The target is a roadblock/LC7 domain-containing protein from Solimonas.

Target sequence: MNAESLRQWALRHALPHLSQMRNDVPGLRGAVLASDDGFALAAAIDDTAPTAKLAAMAGAMYGLCAATAREAGLDGCRDIIVDGDSGKVVVMSIPDGGVHHLVLLVLVDAQSAFGHLLLQCRKCCVAIGEELGQYARAA

Starting minibinder sequence: SKYEELLKKFEKIIEKLSKNPKIDPSNILILKGVRVRFKEAVGNNPIDKEKAKRVAKFGLEYFKKEIGDEELLSVIKAFLEELES

Folding the sequences together gives this model.
Amino acid sequence: MNAESLRQWALRHALPHLSQMRNDVPGLRGAVLASDDGFALAAAIDDTAPTAKLAAMAGAMYGLCAATAREAGLDGCRDIIVDGDSGKVVVMSIPDGGVHHLVLLVLVDAQSAFGHLLLQCRKCCVAIGEELGQYARAA
Amino acid sequence: SKYEELLKKFEKIIEKLSKNPKIDPSNILILKGVRVRFKEAVGNNPIDKEKAKRVAKFGLEYFKKEIGDEELLSVIKAFLEELES
């Protein structure tokens, strides 16, 4: 499966989930779906944001954290949280990806309701994973 | 192995670039991530050639634009050439 086909799938089937989450979740500034290679596939984020760099960083962070989890015997990496003074970055893997290893990067305002935000991000990842499973079977 | 030689060369290039103040630290992070993913792909038995090729193609596209270091691009091209041989 080439990257261009996956990008077209993401724009049609993943982007609506990203957009809905951004609209519905207070404190969520933006979301980028990337391959674990670092290619940007879809984004619901301000148009001045450095989307390609964010996708590249999501791939890099996921790769390093997955390697760390492997060395530590943790059976993989589900979530990465960068907890800063002014907000957070969350990177989550898309479940049930089969041969497609995607990650979601989310930019988050500083707020006390972080647990709810994580739940909504995970729901988005599950929804995208279900769409991805349908795409893989239809091919 | 040829891949081990290239990975060592890649690491030396990362060390050189990490000391260059003109290079954005986020691009050093991305570069380290590329090395890790490449090492993982070529460390499989059998080697995950398709994953390694995708990583190399990402690296060529991204770093040509963001860093432009010829030595770095040459090593990534050498990885891709070895994978395609």

All structures and binding effects here come from computation, not from experiment.

## Trial 1

Problem: In the binder, Tyr62 rests on target Ala56, Glu40 forms a salt bridge with target Arg70, Ser26 grazes target Lys53 and Met57, and Ile23 has no steady contact. What does Ile23Val/Ser26Ala/Glu40Gln/Tyr62Trp do?

Solution: It is predicted to strengthen binding and becomes the template, the best design so far. Trp62 covers target Ala52, Lys53 and Ala56, and binder Lys32 now meets target Leu64. Gln40 gives up the salt bridge. The larger ring may bury more surface, though no mutation is tested alone.

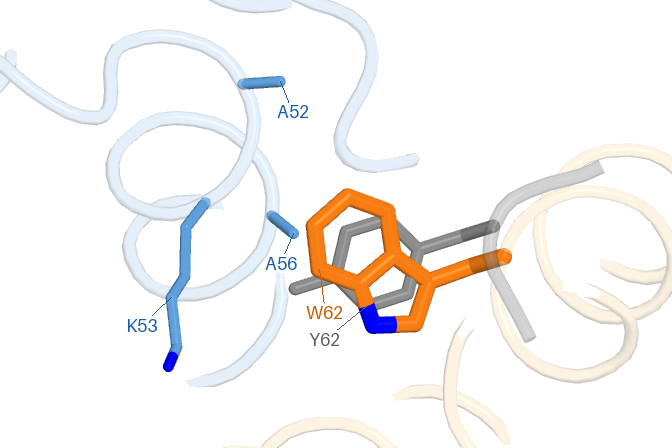
Tyr62Trp beside target Ala52, Lys53 and Ala56, with the old side chain gray, the new one orange and target residues blue. Throughout, dashed lines are the polar contacts of just the one model drawn; the description keeps to bonds found in a majority of the models.

## Trial 2

Problem: Binder Arg37 hydrogen-bonds to the backbone of target Asp36 and Asp37. Phe58 lies against target Gly38, Phe39 and Ala56, and Trp62 against target Ala52, Lys53 and Ala56. How does Arg37Pro/Phe58Met/Trp62Tyr fare?

Solution: Binding is predicted to weaken greatly, with no reliable placement on the target. Proline cannot donate hydrogen bonds and may distort helix 2, while methionine lacks a flat ring.

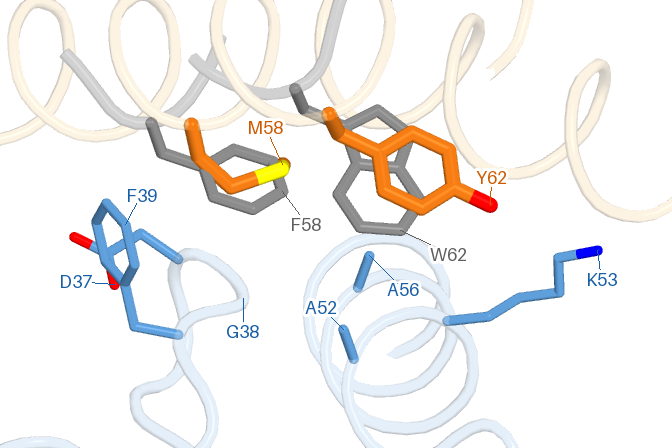
Phe58Met/Trp62Tyr near target Gly38, Phe39, Ala52, Lys53 and Ala56.

## Trial 3

Problem: Binder Glu61 brushes target Phe39, while Lys57 and Gly68 make no lasting contact. What follows from Lys57Tyr/Glu61Val/Gly68Pro?

Solution: These mutations are predicted to strengthen binding and join the template. Tyr57 settles against target Phe39, Val61 touches it lightly, and Pro68 stays off the interface. That aromatic ring plausibly prefers nonpolar neighbors to charged ones.

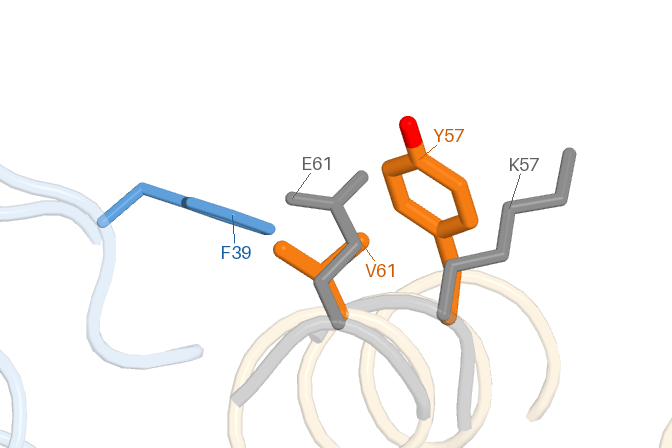
Lys57Tyr/Glu61Val beside target Phe39.

## Trial 4

Problem: Binder Arg37 now hydrogen-bonds to the backbone of target Asp36 and Gly59, and Gln40 skims target Ala67 and Arg70. What about Arg37Pro/Gln40Glu?

Solution: The pair is predicted to weaken binding severely, leaving the complex uncertain. Glu40 formed a salt bridge in the starting design, so proline is the likelier cause.

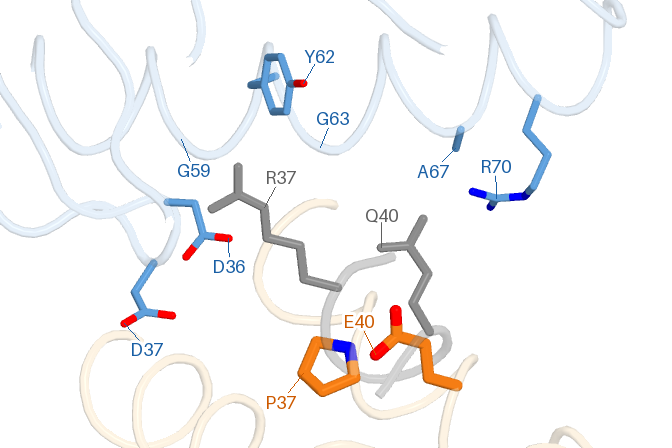
Arg37Pro/Gln40Glu overlaid on the template's pose, near target Asp36, Gly59, Ala67 and Arg70.

## Trial 5

Problem: Binder Leu29 lightly touches target Met57, Ala60, Met61 and Leu64. Arg37, besides hydrogen bonding, leans on target Asp36 and Gly63. What is the effect of Leu29Thr/Arg37Phe?

Solution: Predicted binding weakens sharply, and no dependable pose emerges. Phenylalanine supplies bulk without charge or hydrogen bonding, and threonine may be too short and polar for the greasy patch.

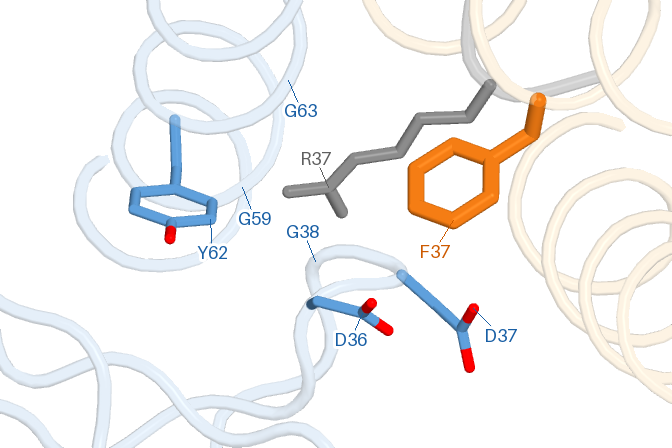
Arg37Phe overlaid on the template's pose, near target Asp36, Asp37, Gly59 and Gly63.

## Trial 6

Problem: Binder Asp24 pairs with target Lys53, Leu29 skirts the patch around target Met57, and Arg37 and, faintly, Lys51 contact target Asp36. How does Asp24Glu/Leu29Ser/Arg37Tyr/Lys51Asn compare?

Solution: It is predicted to weaken binding substantially, and its position is unresolved. Glu24 keeps its charge, but two positive charges disappear beside the target's acidic loop, which may matter more.

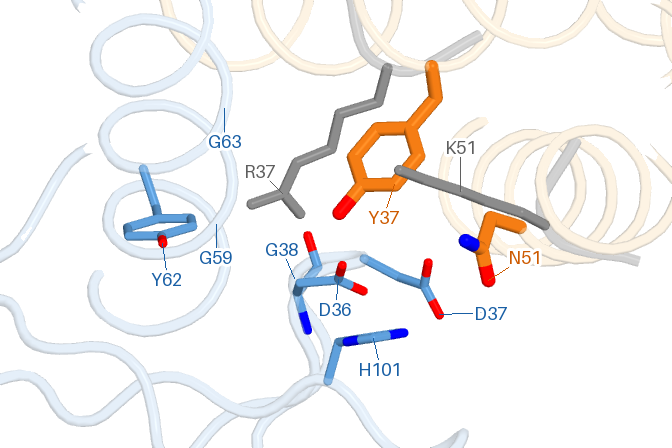
Arg37Tyr/Lys51Asn overlaid on the template's pose, near target Asp36, Asp37 and His101.

## Trial 7

Problem: Binder Ala26 sits against target Met57, Gln40 grazes target Ala67 and Arg70, and Phe58 contacts target Asp37, Gly38, Phe39 and Ala56. What does Ala26Pro/Gln40Ile/Phe58Leu bring?

Solution: A large weakening is predicted, without a trustworthy binding mode. Leucine probably covers less of this surface than phenylalanine does, and proline could also disturb helix 2.

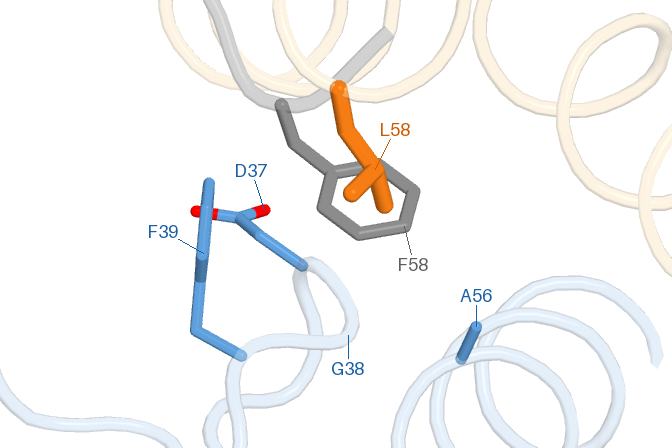
Phe58Leu beside target Asp37, Gly38, Phe39 and Ala56.

## Trial 8

Problem: Binder Gly33 just reaches target Ala60 and Leu64, and Arg54 forms a salt bridge with target Asp37. Arg37 holds the target backbone, and Trp62 covers target Ala52, Lys53 and Ala56. What happens with Gly33Trp/Arg37Thr/Arg54Asn/Trp62Ile?

Solution: The set is predicted to weaken binding drastically, and no clear arrangement remains. Tryptophan may not fit where glycine was, and both arginines and a broad ring are lost at once.

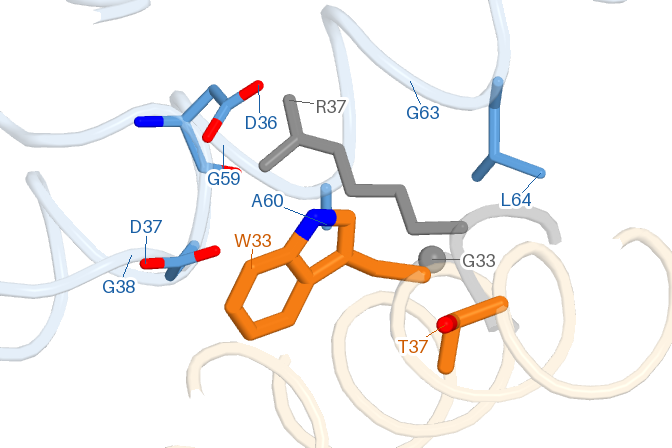
Gly33Trp/Arg37Thr overlaid on the template's pose, near target Asp36, Gly59, Ala60 and Leu64.

## Trial 9

Problem: Binder Arg37 bonds to the backbone of target Asp36 and Gly59, while Phe58 lies by target Gly38 and Phe39. What results from Arg37Tyr/Phe58Arg?

Solution: Binding is predicted to weaken markedly, with the docking left in doubt. The binder still has an arginine and a ring, but each site apparently needs its own chemistry.

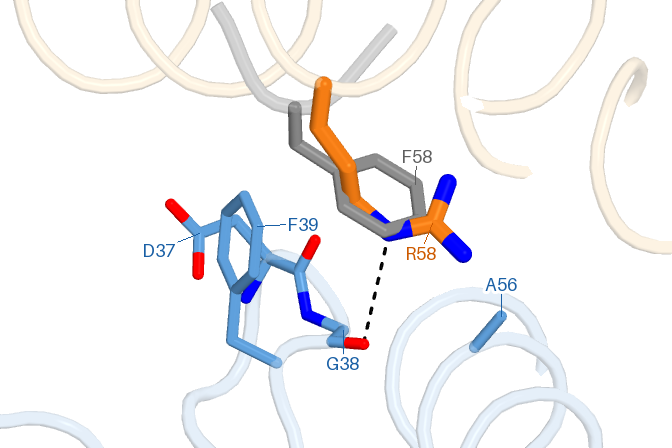
Phe58Arg beside target Asp37, Gly38, Phe39 and Ala56.

## Trial 10

Problem: Binder Ala26 and, more lightly, Leu29 touch target Met57. Val36 meets target Leu64, and Arg37 contacts target Asp36, Gly59 and Gly63. How does Ala26Ser/Leu29Val/Val36Leu/Arg37Lys do?

Solution: It is predicted to weaken binding, though the complex stays defined. Lys37 keeps the backbone hydrogen bonds but loses arginine's packing. Val29 grazes only target Ala60, and binder Lys32 leaves target Leu64. Leu36 retains its contact, and Ser26 adds a hydrogen bond to target Lys53, which seemingly cannot offset the thinner packing.

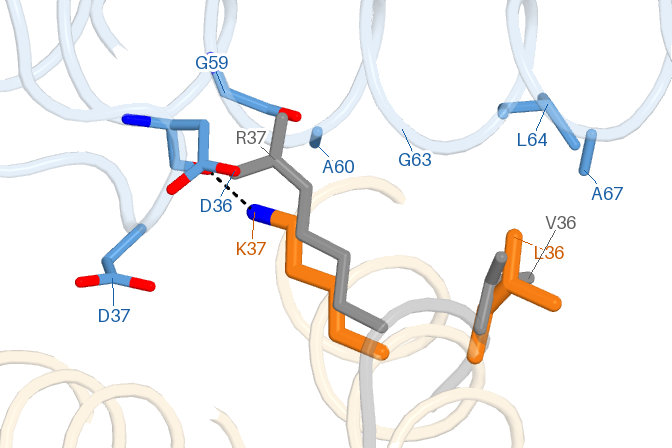
Val36Leu/Arg37Lys near target Asp36, Gly59, Gly63 and Leu64.

## Trial 11

Problem: Binder Asp24 makes a salt bridge with target Lys53, and Gln40 brushes target Ala67 and Arg70. What does Asp24Lys/Gln40Asn change?

Solution: It is predicted to weaken binding greatly. Asn40 gains a hydrogen bond to target Arg70, but Lys24 puts a positive charge next to target Lys53. Trading attraction for repulsion is the likely cause.

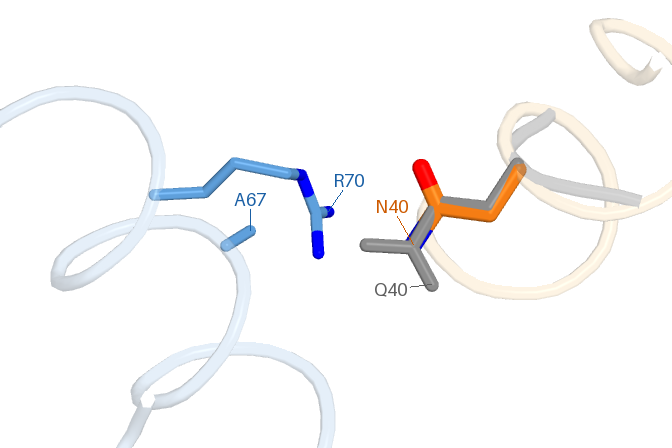
Gln40Asn beside target Ala67 and Arg70.

## Trial 12

Problem: Binder Asp24 pairs with target Lys53, and Lys32 rests on target Leu64. Phe58 and, slightly, Val61 touch target Phe39. What comes of Asp24Asn/Lys32Leu/Phe58Leu/Val61Ala?

Solution: Much weaker binding is predicted, with no convincing pose. Neutral asparagine cannot form the salt bridge, and smaller side chains probably leave target Phe39 less covered.

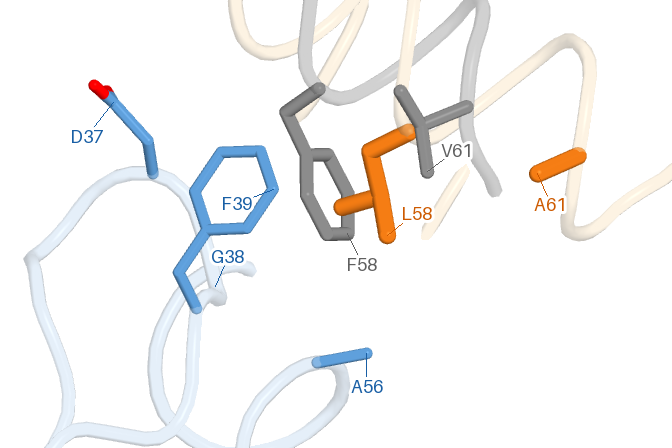
Phe58Leu/Val61Ala near target Asp37, Gly38, Phe39 and Ala56.

## Trial 13

Problem: Binder Ala26 and Leu29 lie by target Met57, while Phe58 and Trp62 share target Ala56. What is expected of Ala26Thr/Leu29Tyr/Phe58Tyr/Trp62Phe?

Solution: The combination is predicted to weaken binding heavily, and its placement is unreliable. Keeping rings at 58 and 62 is not enough here. The Tyr58 hydroxyl or the added bulk at 26 and 29 may crowd the interface.

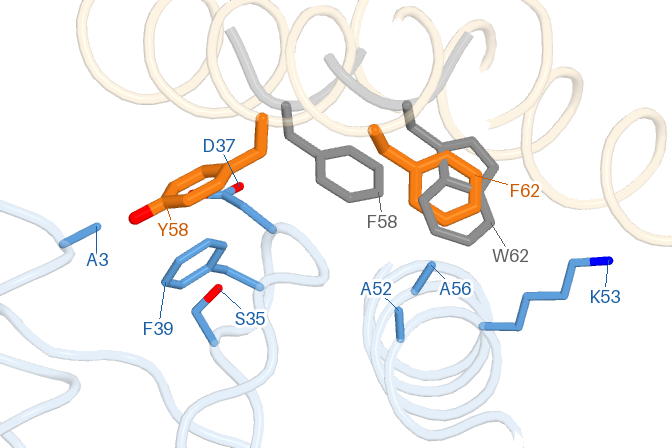
Phe58Tyr/Trp62Phe near target Asp37, Phe39, Ala52, Lys53 and Ala56.

## Trial 14

Problem: Binder Asn45 and Ile67 sit in loops, without steady target contact. What does Asn45Phe/Ile67Leu do?

Solution: The pair is predicted to strengthen binding and enters the template. Neither new residue engages the target, so contacts do not explain the gain.

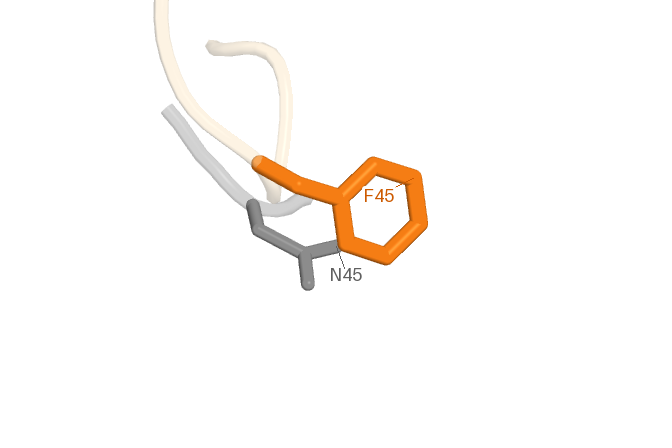
Asn45Phe, with no target residue close enough to be drawn.

## Trial 15

Problem: Binder Ile30 nestles against target Ala56 and Met57, and Arg54 both touches and pairs with target Asp37. How does Ile30Met/Arg54Tyr fare?

Solution: Binding is predicted to weaken steeply, and the complex becomes ill-defined. Tyrosine removes the charge pairing, and flexible methionine may fit less snugly than branched isoleucine.

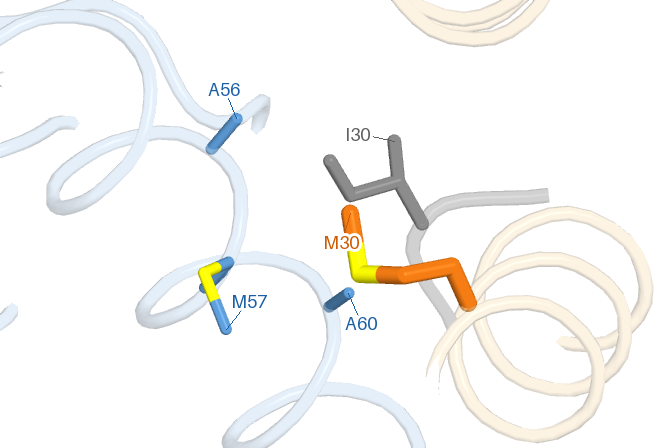
Ile30Met beside target Ala56, Met57 and Ala60.

## Trial 16

Problem: Binder Lys32 lies against target Leu64, and Asp48 has no stable contact. What follows from Lys32Glu/Asp48Arg?

Solution: The mutations are predicted to strengthen binding, and the template takes both. Glu32 still meets target Leu64, and Arg48 makes no steady contact. Binder Arg37 gives up its backbone bonds to target Asp36 and Asp37 and its packing against the latter, but it and Lys51 gain salt bridges to target Asp36. Binder Val55 now touches target Asp37. A more positive helix 3 may suit this acidic loop.

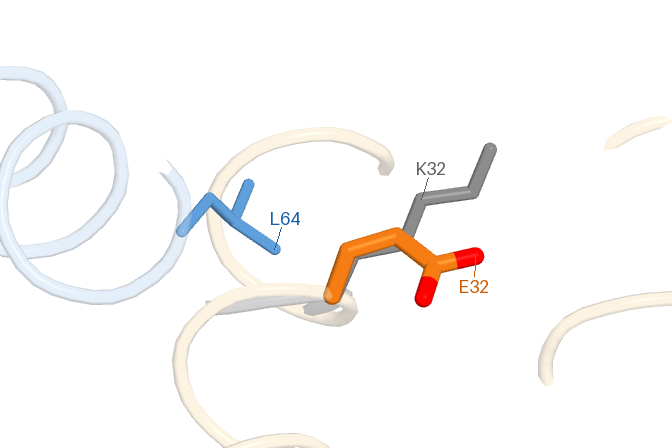
Lys32Glu beside target Leu64.

## Trial 17

Problem: Binder Ala26 touches target Met57, and Phe58 spans target Asp37, Gly38, Phe39 and Ala56. What about Ala26Asp/Phe58Ile?

Solution: This is predicted to weaken binding considerably, with no credible docking. Aspartate brings charge to a nonpolar contact, and isoleucine probably cannot reproduce the ring's flat fit.

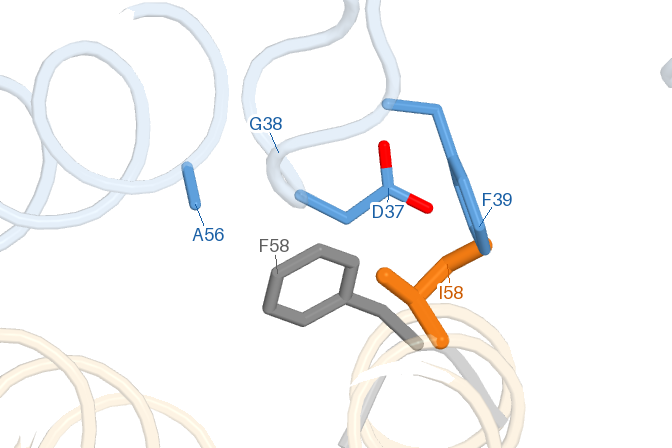
Ala26Asp/Phe58Ile is represented by Phe58Ile, overlaid on the template's pose near target Asp37, Gly38, Phe39 and Ala56.

## The resulting design

The best design carries the mutations of trials 1, 3, 14 and 16. It is predicted to bind far more strongly than the start, through a confidently modelled interface.

Final sequence: SKYEELLKKFEKIIEKLSKNPKVDPANILILEGVRVRFKQAVGNFPIRKEKAKRVAYFGLVWFKKELPDEELLSVIKAFLEELES

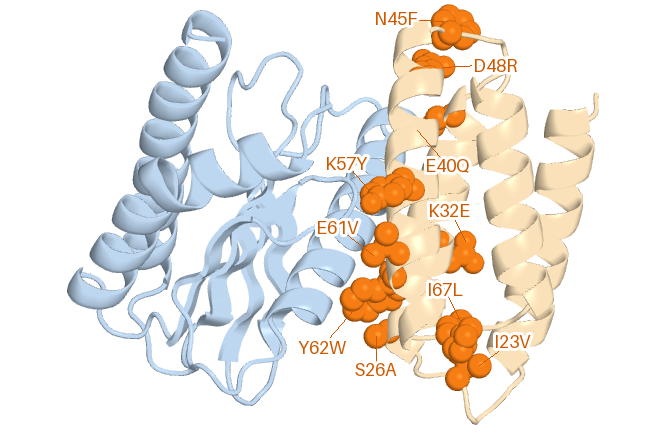
The final complex, with the target pale blue, the binder pale orange and side chains that differ from the start as orange spheres.

## What the target wants

The predictions favor nonpolar coverage flanked by complementary charges, although mutations always came in groups, so individual roles are inferred.

On binder helix 3, they favor Phe58 against target Gly38, Phe39 and Ala56, Trp62 over target Ala52, Lys53 and Ala56, and Tyr57 and Val61 around target Phe39. On helix 2, small Ala26 and aliphatic Leu29 and Ile30 cover the patch around target Met57, while Val36 and the side chain at 32 meet target Leu64.

The target's Asp36 and Asp37 call for positive partners: arginine at binder position 37, supported by Lys51 and probably Arg54. Target Lys53 calls for an acid at binder position 24. A salt bridge to target Arg70 appears dispensable.

The predictions argue against replacing binder Arg37 or Phe58, since every variant that does so fares worse, even with lysine or tyrosine, respectively. They also discourage positive charge at 24 and, less certainly, proline within helix 2 or bulk at 33.